# Shaping a nanobody against a Flavobacterium sorting domain

The starting design is a 119-residue nanobody directed at a T9SS type A sorting domain-containing protein from Flavobacterium, possibly a single domain of it.

Target: MSFDVQVAIALSPNPSNGELIKINSNLELDVIELYAVNGQLVQKIEQPTRVGEVYELKNLEKGFYLAKITTGAQSVIKKIIVQ

Starting nanobody: EVQLLESGGGLVQPGGSLRLSCAASGRTSNIYYSAWFRQAPGKERELVSEIILGRFINYADSVKGRFTISRDNSKNTLYLQMNSLKPEDTAVYYCNAEGVEKLKGLDYWGQGTLVTVSS

Modelled complex:
């Protein structure tokens, strides 16, 4: 994974209670995919739009997730803990 | 708990090939991330290749097209096929895995296997 994309995308809060996770980035995000650790796709958001200045993930159940975030030809995977 | 054991390193001439293996033992069912890293003398450890969720594969630009990562789930073994080896591939190669338990990431490393590419 590219170092620049990893640094350019930040999620907070993490750990989260699951109600709202903000994804901070100046990059135009193409797809956000949320996976459980068993590989199951839990949620997919194509062409997400900003709410204010951030992208949002809402109403996640307790768990450990991997968010695959695609921008252009690059992707990054971020860990999300909901507890 | 997981233990990782690398093998397959050695001395090889430029243009040669090696296949590295990393056998995993212990509680491997919660592993979601497997990777190869390498560290050359005087350099920082760098990612070579990774498999995420058993399906998303990435390669460092410097090895793309020459190295192939794969996994045999029945043997709990991660492989790195290294073709067209160059002197700059000389490094200690480390197997890395990450799992999760009780919502906590658990990071595992092997002890490394030396690859020397020299005429």
């Amino acid at each position: 994974m590219s170092f620049d994309v990893q640094v350019a995308i930040a999620l907070s809060p993490n750990p989260s209670n699951g109600e709202l996770i903000k994804i901070n980035s100046n990059l135009e995000l193409d797809v956000i995919e949320l996976y459980a650790v068993n590989g199951q796709l839990v949620q997919k958001i194509e062409q997400p739009t900003r709410v204010g200045e951030v992208y949002e993930l809402k109403n996640l159940e307790k768990g450990f997730y991997l968010a695959k975030i695609t921008t252009g030809a690059q992707s990054v995977i971020k860990k999300i803990i909901v507890q | 708990e997981v233990q990782l054991l690398e093998s397959g390193g050695g001395l090889v001439q430029p243009g040669g090939s090696l296949r590295l293996s990393c056998a995993a033992s212990g509680r491997t069912s919660n592993i979601y991330y497997s990777a190869w890293f390498r560290q050359a003398p005087g350099k920082e450890r760098e990612l070579v290749s990774e498999i995420i969720l058993g399906r998303f594969i990435n390669y460092a630009d410097s090895v793309k097209g020459r190295f192939t990562i794969s996994r045999d789930n029945s043997k709990n073994t991660l492989y790195l096929q290294m073709n067209s080896l160059k002197p700059e591939d000389t490094a200690v190669y480390y197997c890395n895995a990450e799992g999760v338990e009780k919502l906590k990431g658990l990071d595992y490393w092997g002890q490394g296997t030396l690859v020397t590419v020299s005429s």

Residues are numbered sequentially along each chain, not by an antibody scheme. All structures and outcomes here are computed, with no experiment behind them.

The nanobody sits across several target strands and their adjoining loops. In CDR1, Y32 rests on target V37, F64 and L66. In CDR2, I52 meets target I77, L53 lies against Y35, V37, G39 and L66, R55 hydrogen-bonds to the G39 backbone, and F56 covers Y35 and K68. In CDR3, E98 forms a salt bridge with target K79, V100 touches V37 and F64, and L103 reaches K62, G63, F64 and Q83.

Every swap is made in the nanobody, on the best design so far, called the current lead.

## Trial 1: V100Y

For V100Y, the model expects binding to fall sharply. The compact valine fits against target V37 and F64, whereas the tyrosine variant has no reliable pose. A large ring probably lacks room here.

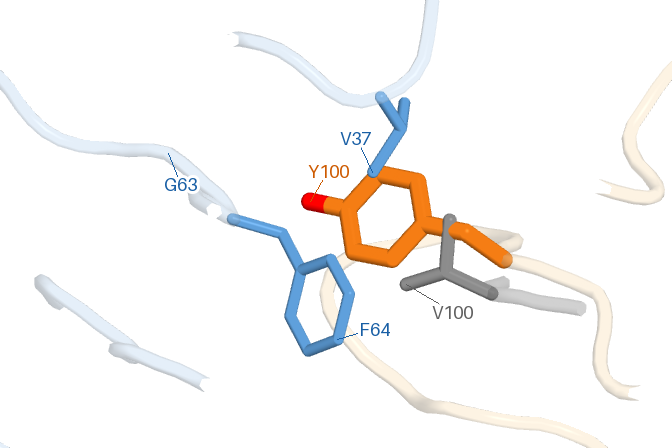
V100Y near target V37, G63 and F64, with the old side chain gray, the new one orange and the target's residues blue. Throughout, dashed lines are the polar contacts of just the one model drawn; the text goes by what most predictions agree on, which may be fewer bonds.

## Trial 2: Y32F, L53M and R55G

With Y32F, L53M and R55G, predicted binding is severely impaired. These swaps remove a hydroxyl from the ring on target V37, F64 and L66, unbranch the side chain beside Y35, and delete the arginine that bonds to G39. The variant cannot be placed with confidence, and no single swap can be blamed.

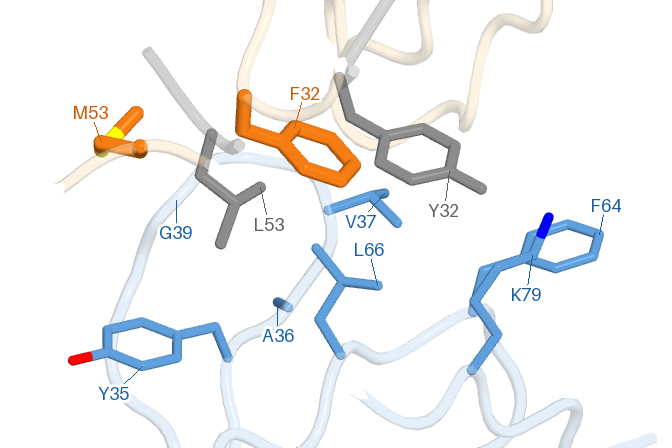
Y32F and L53M among target Y35, V37, G39, F64 and L66.

## Trial 3: F56M

The predicted effect of F56M is weaker binding. Methionine keeps target K68 and reaches I77, but loses Y35. A flexible chain seems a poor substitute for a flat ring against that tyrosine.

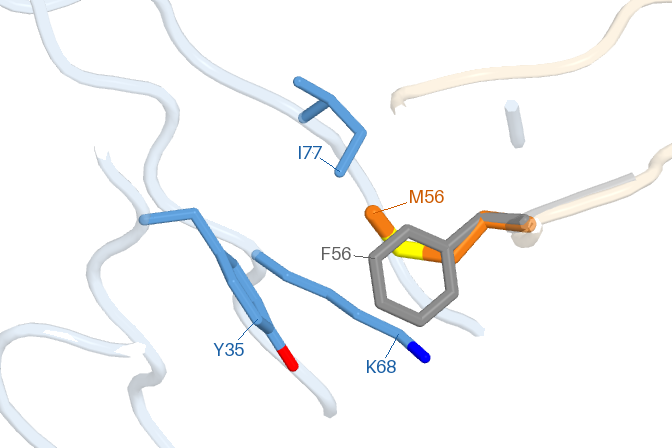
F56M beside target Y35, K68 and I77.

## Trial 4: K102R

With K102R, the predicted interface is about as good as the current lead's. Neither side chain makes lasting contact with the target, and both are positive, so little changes. The lysine stays.

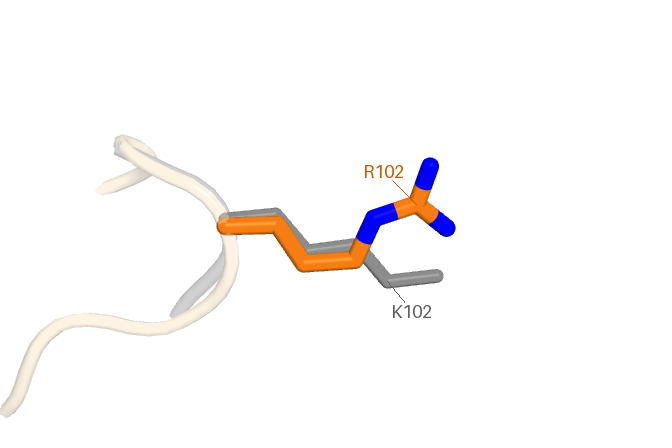
K102R, with no target residue near enough to draw.

## Trial 5: Y32N, L53F and L103E

The variant with Y32N, L53F and L103E is dropped, as it is predicted to bind far worse. No dependable pose emerges. It trades the ring on target V37, F64 and L66 for a small amide, adds bulk near Y35, and puts a charge where leucine meets F64. Any of these could disrupt the packing.

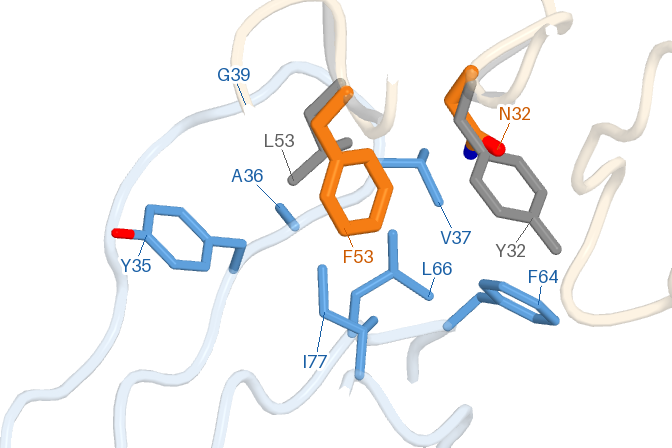
L53F and Y32N laid onto the earlier design's pose, near target Y35, V37, F64 and L66.

## Trial 6: R55N

For R55N, the model expects binding to fall. Arginine hydrogen-bonds to the backbone of target G39, while asparagine holds no steady contact. It too can donate hydrogen bonds, but is probably too short to reach.

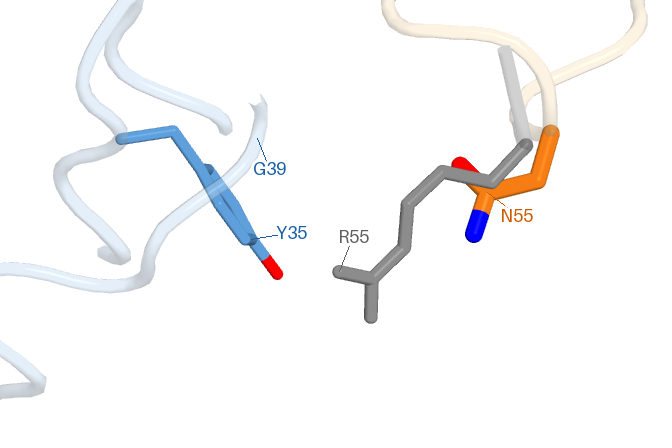
R55N near target Y35 and G39.

## Trial 7: E50A, F56W and V100I

Modelled binding with E50A, F56W and V100I is greatly impaired, and the pose becomes uncertain. E50 has no regular target partner, while the other swaps enlarge side chains already seated on target Y35 and K68, and on V37 and F64. Crowding is plausible, though the three effects cannot be separated.

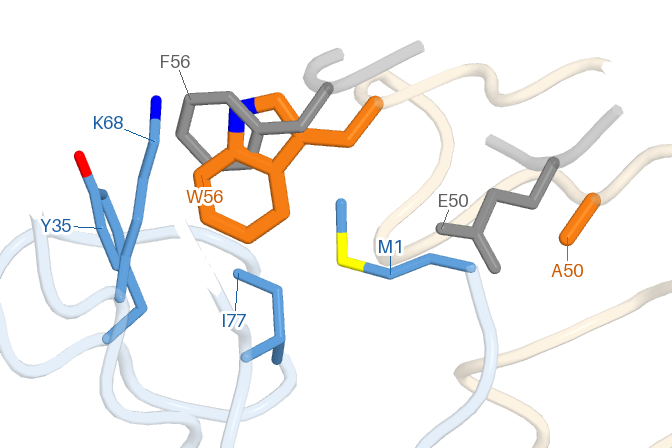
F56W and E50A, with target Y35, K68 and I77.

## Trial 8: G105F

G105F is expected to make binding weaker. Glycine only grazes target F64, whereas phenylalanine covers F64, K79 and I81, and nanobody R55 gains contact with target Y35. However, nanobody Y32 loses target F64, and L103 loses K62 and G63. The rigid ring appears to win its place by displacing its neighbours.

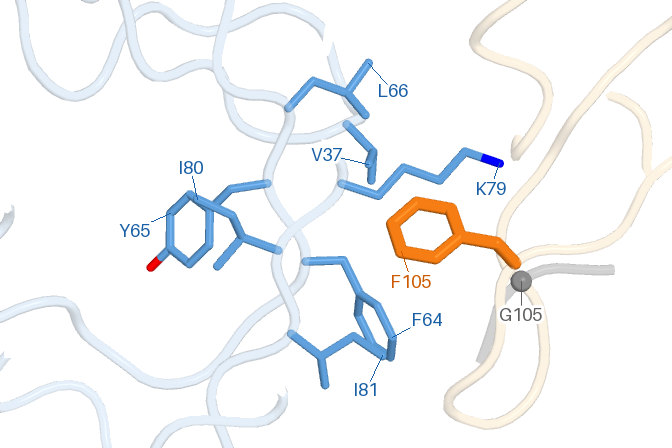
G105F against target F64, K79 and I81.

## Trial 9: I52M

The interface with I52M is predicted to be worse than the current lead's. Methionine retains target I77 and adds L66, while nanobody Y32 picks up target K79. These gains do not explain the decline, although replacing a branched side chain with a flexible one may carry a cost.

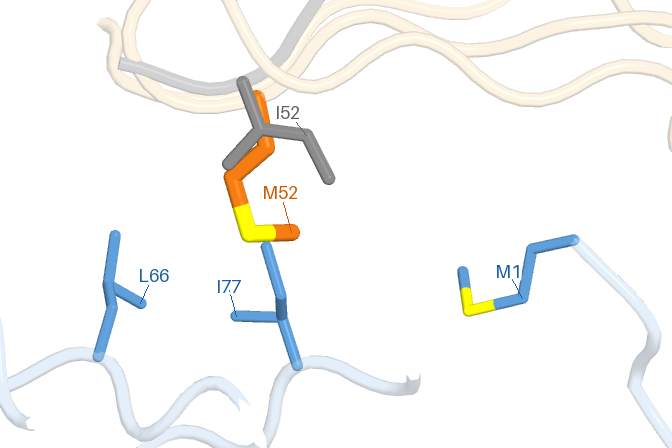
I52M near target L66 and I77.

## Trial 10: F56N

The F56N variant is set aside, with far weaker predicted binding. The ring on target Y35 and K68 gives way to a small polar group, and no convincing pose remains. Since this swap comes alone, it suggests that F56 helps anchor the complex.

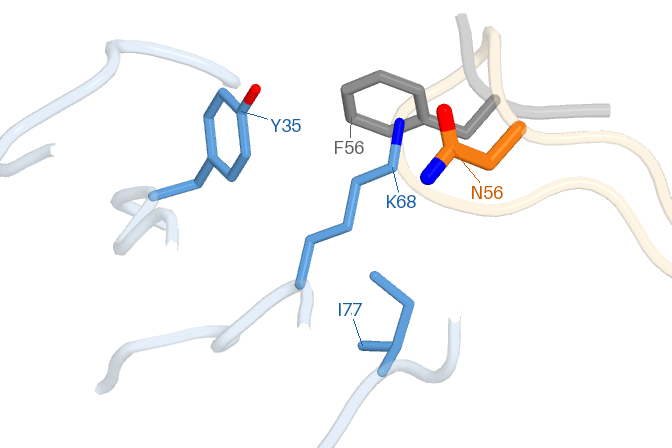
F56N beside target Y35, K68 and I77.

## Trial 11: L53F, N58Y and E98V

For L53F, N58Y and E98V, the model expects binding to drop steeply. The variant finds no reliable placement. N58 has no steady target contact, but E98V removes the charge paired with target K79, and L53F may crowd Y35, V37, G39 and L66. Both L53F variants fare badly, yet neither tests that swap alone.

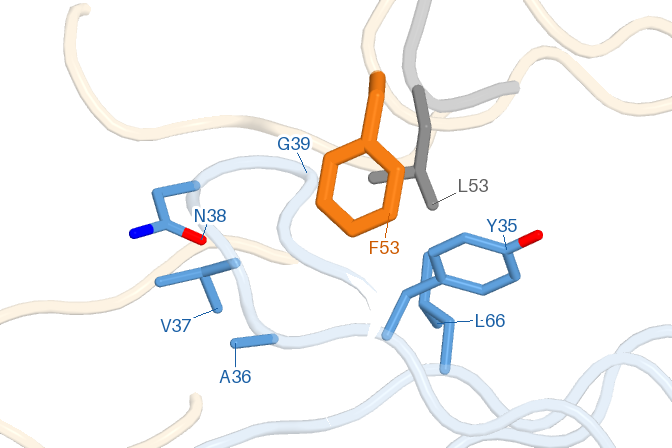
L53F near target Y35, V37, G39 and L66.

## Trial 12: Y33A

The model predicts improved binding for Y33A, which joins the current lead. Neither residue makes steady contact with the target, so direct contacts do not explain the gain. Removing a bulky ring next to nanobody Y32 may let CDR1 settle more favorably.

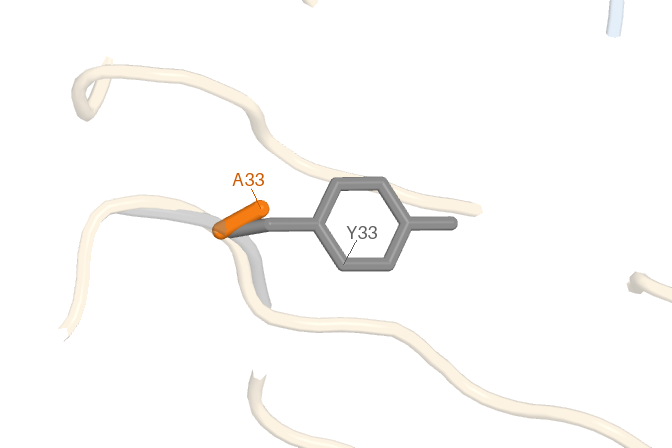
Y33A, with no target residue close enough to show.

## Trial 13: F56L

The computed effect of F56L is much weaker binding. In the current lead, F56 touches target Y35, K68 and I77. Leucine keeps the last two but loses Y35, as methionine does, and nanobody L103 also lets go of target Q83. Hydrophobicity alone seems insufficient at this position.

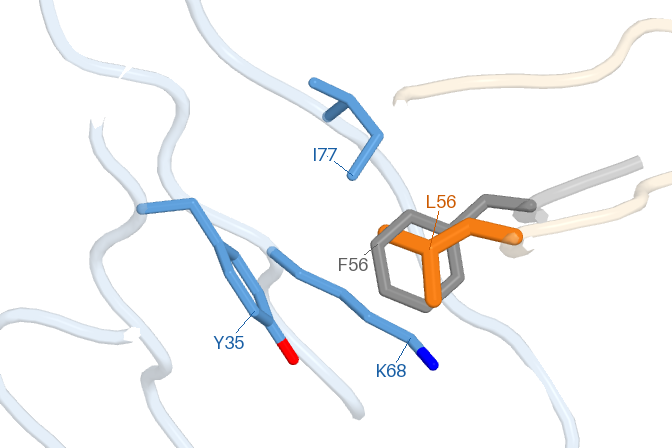
F56L alongside target Y35, K68 and I77.

## Trial 14: G105L

With G105L, the predicted interface is better than the current lead's, and the swap is carried forward. Glycine has no lasting contact here, while leucine settles on target F64 and K79, whose long carbon chain offers a nonpolar surface. Leucine seems to fill the space without the displacement seen with phenylalanine, although that earlier trial lacks Y33A.

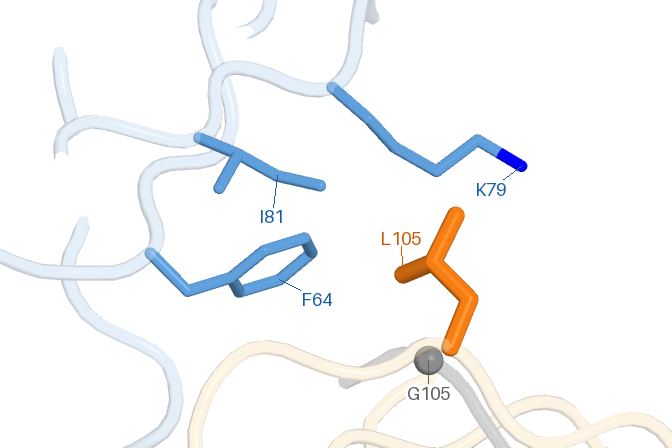
G105L near target F64, K79 and I81.

## Trial 15: R55H

The R55H variant is dropped, as it is expected to bind worse. In the current lead, arginine only brushes target Y35 and G39, and histidine keeps neither contact. As with asparagine, shorter reach may be responsible, though such light contacts are only a partial explanation.

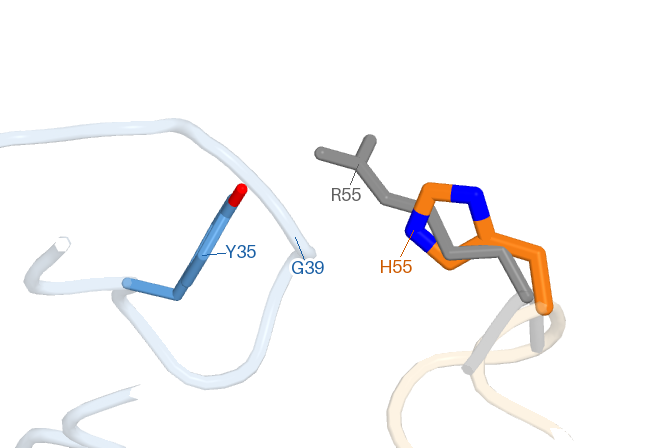
R55H near target Y35 and G39.

## Trial 16: A33V, E98N and L105E

For A33V, E98N and L105E, the model expects a large fall in binding. Position 33 still has no steady target contact. N98 loses the salt bridge to target K79, while E105 forms its own and still lies against F64 and K79. The relocated bridge does not rescue this combination, perhaps because it puts a charge beside a hydrophobic ring, but each swap's share is unknown.

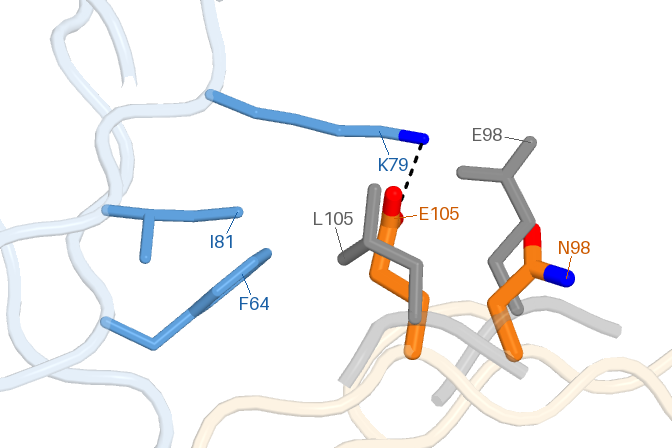
L105E and E98N, with target F64, K79 and I81.

## Trial 17: N30L, Y32F and Y59H

Modelled binding improves with N30L, Y32F and Y59H, and all three are kept. Positions 30 and 59 have no steady target contact before or after. F32 preserves the contacts with target V37, F64 and L66 and adds K79. A ring without a hydroxyl may suit this nonpolar patch, but Y32F is never tested alone and also appears in the poorly faring variant of trial 2.

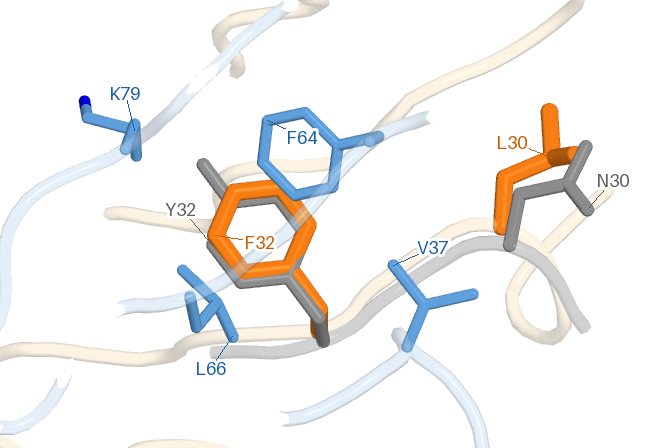
Y32F and N30L, with target V37, F64, L66 and K79.

## The final design

The best design overall carries N30L, Y32F, Y33A, Y59H and G105L. It has a confidently modelled interface and is predicted to bind far better than the start.

Final nanobody: EVQLLESGGGLVQPGGSLRLSCAASGRTSLIFASAWFRQAPGKERELVSEIILGRFINHADSVKGRFTISRDNSKNTLYLQMNSLKPEDTAVYYCNAEGVEKLKLLDYWGQGTLVTVSS

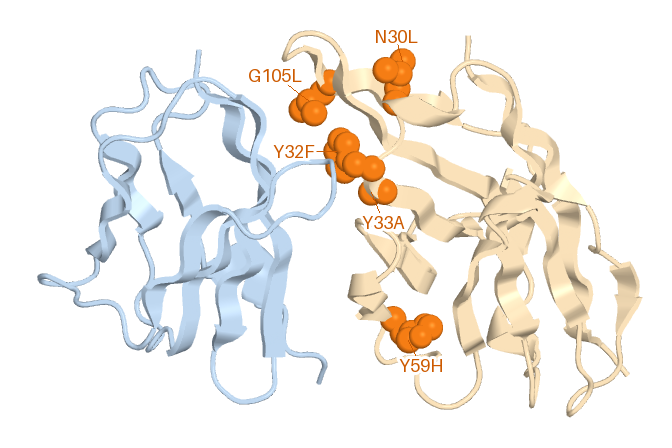
The final complex, with the target pale blue, the nanobody pale orange and the side chains that differ from the start as orange spheres.

## What this target wants from a binder

The predictions favor well-fitted nonpolar side chains around target V37, F64 and L66. In the nanobody, this means an aromatic ring at 32, leucine at 53, a compact valine at 100, and leucines at 103 and 105, the latter reaching target F64, K79 and I81 in the final model. The support for positions 32, 53 and 103 comes only from contacts and combined swaps.

Phenylalanine at nanobody position 56 is the clearest preference, apparently because it covers target Y35 as well as K68 and I77. Isoleucine at 52 fares better than methionine against target I77, and arginine at 55 better than shorter polar residues. Glutamate at 98 pairs with target K79 and looks worth keeping, although it is never changed alone. Away from the direct contacts, alanine is favored over tyrosine at 33.

The predictions argue against tyrosine at 100, phenylalanine at 105, and smaller or nonaromatic replacements at 56. They also caution against choosing a swap simply because it touches more of the target, since a new contact can come at the expense of those already in place.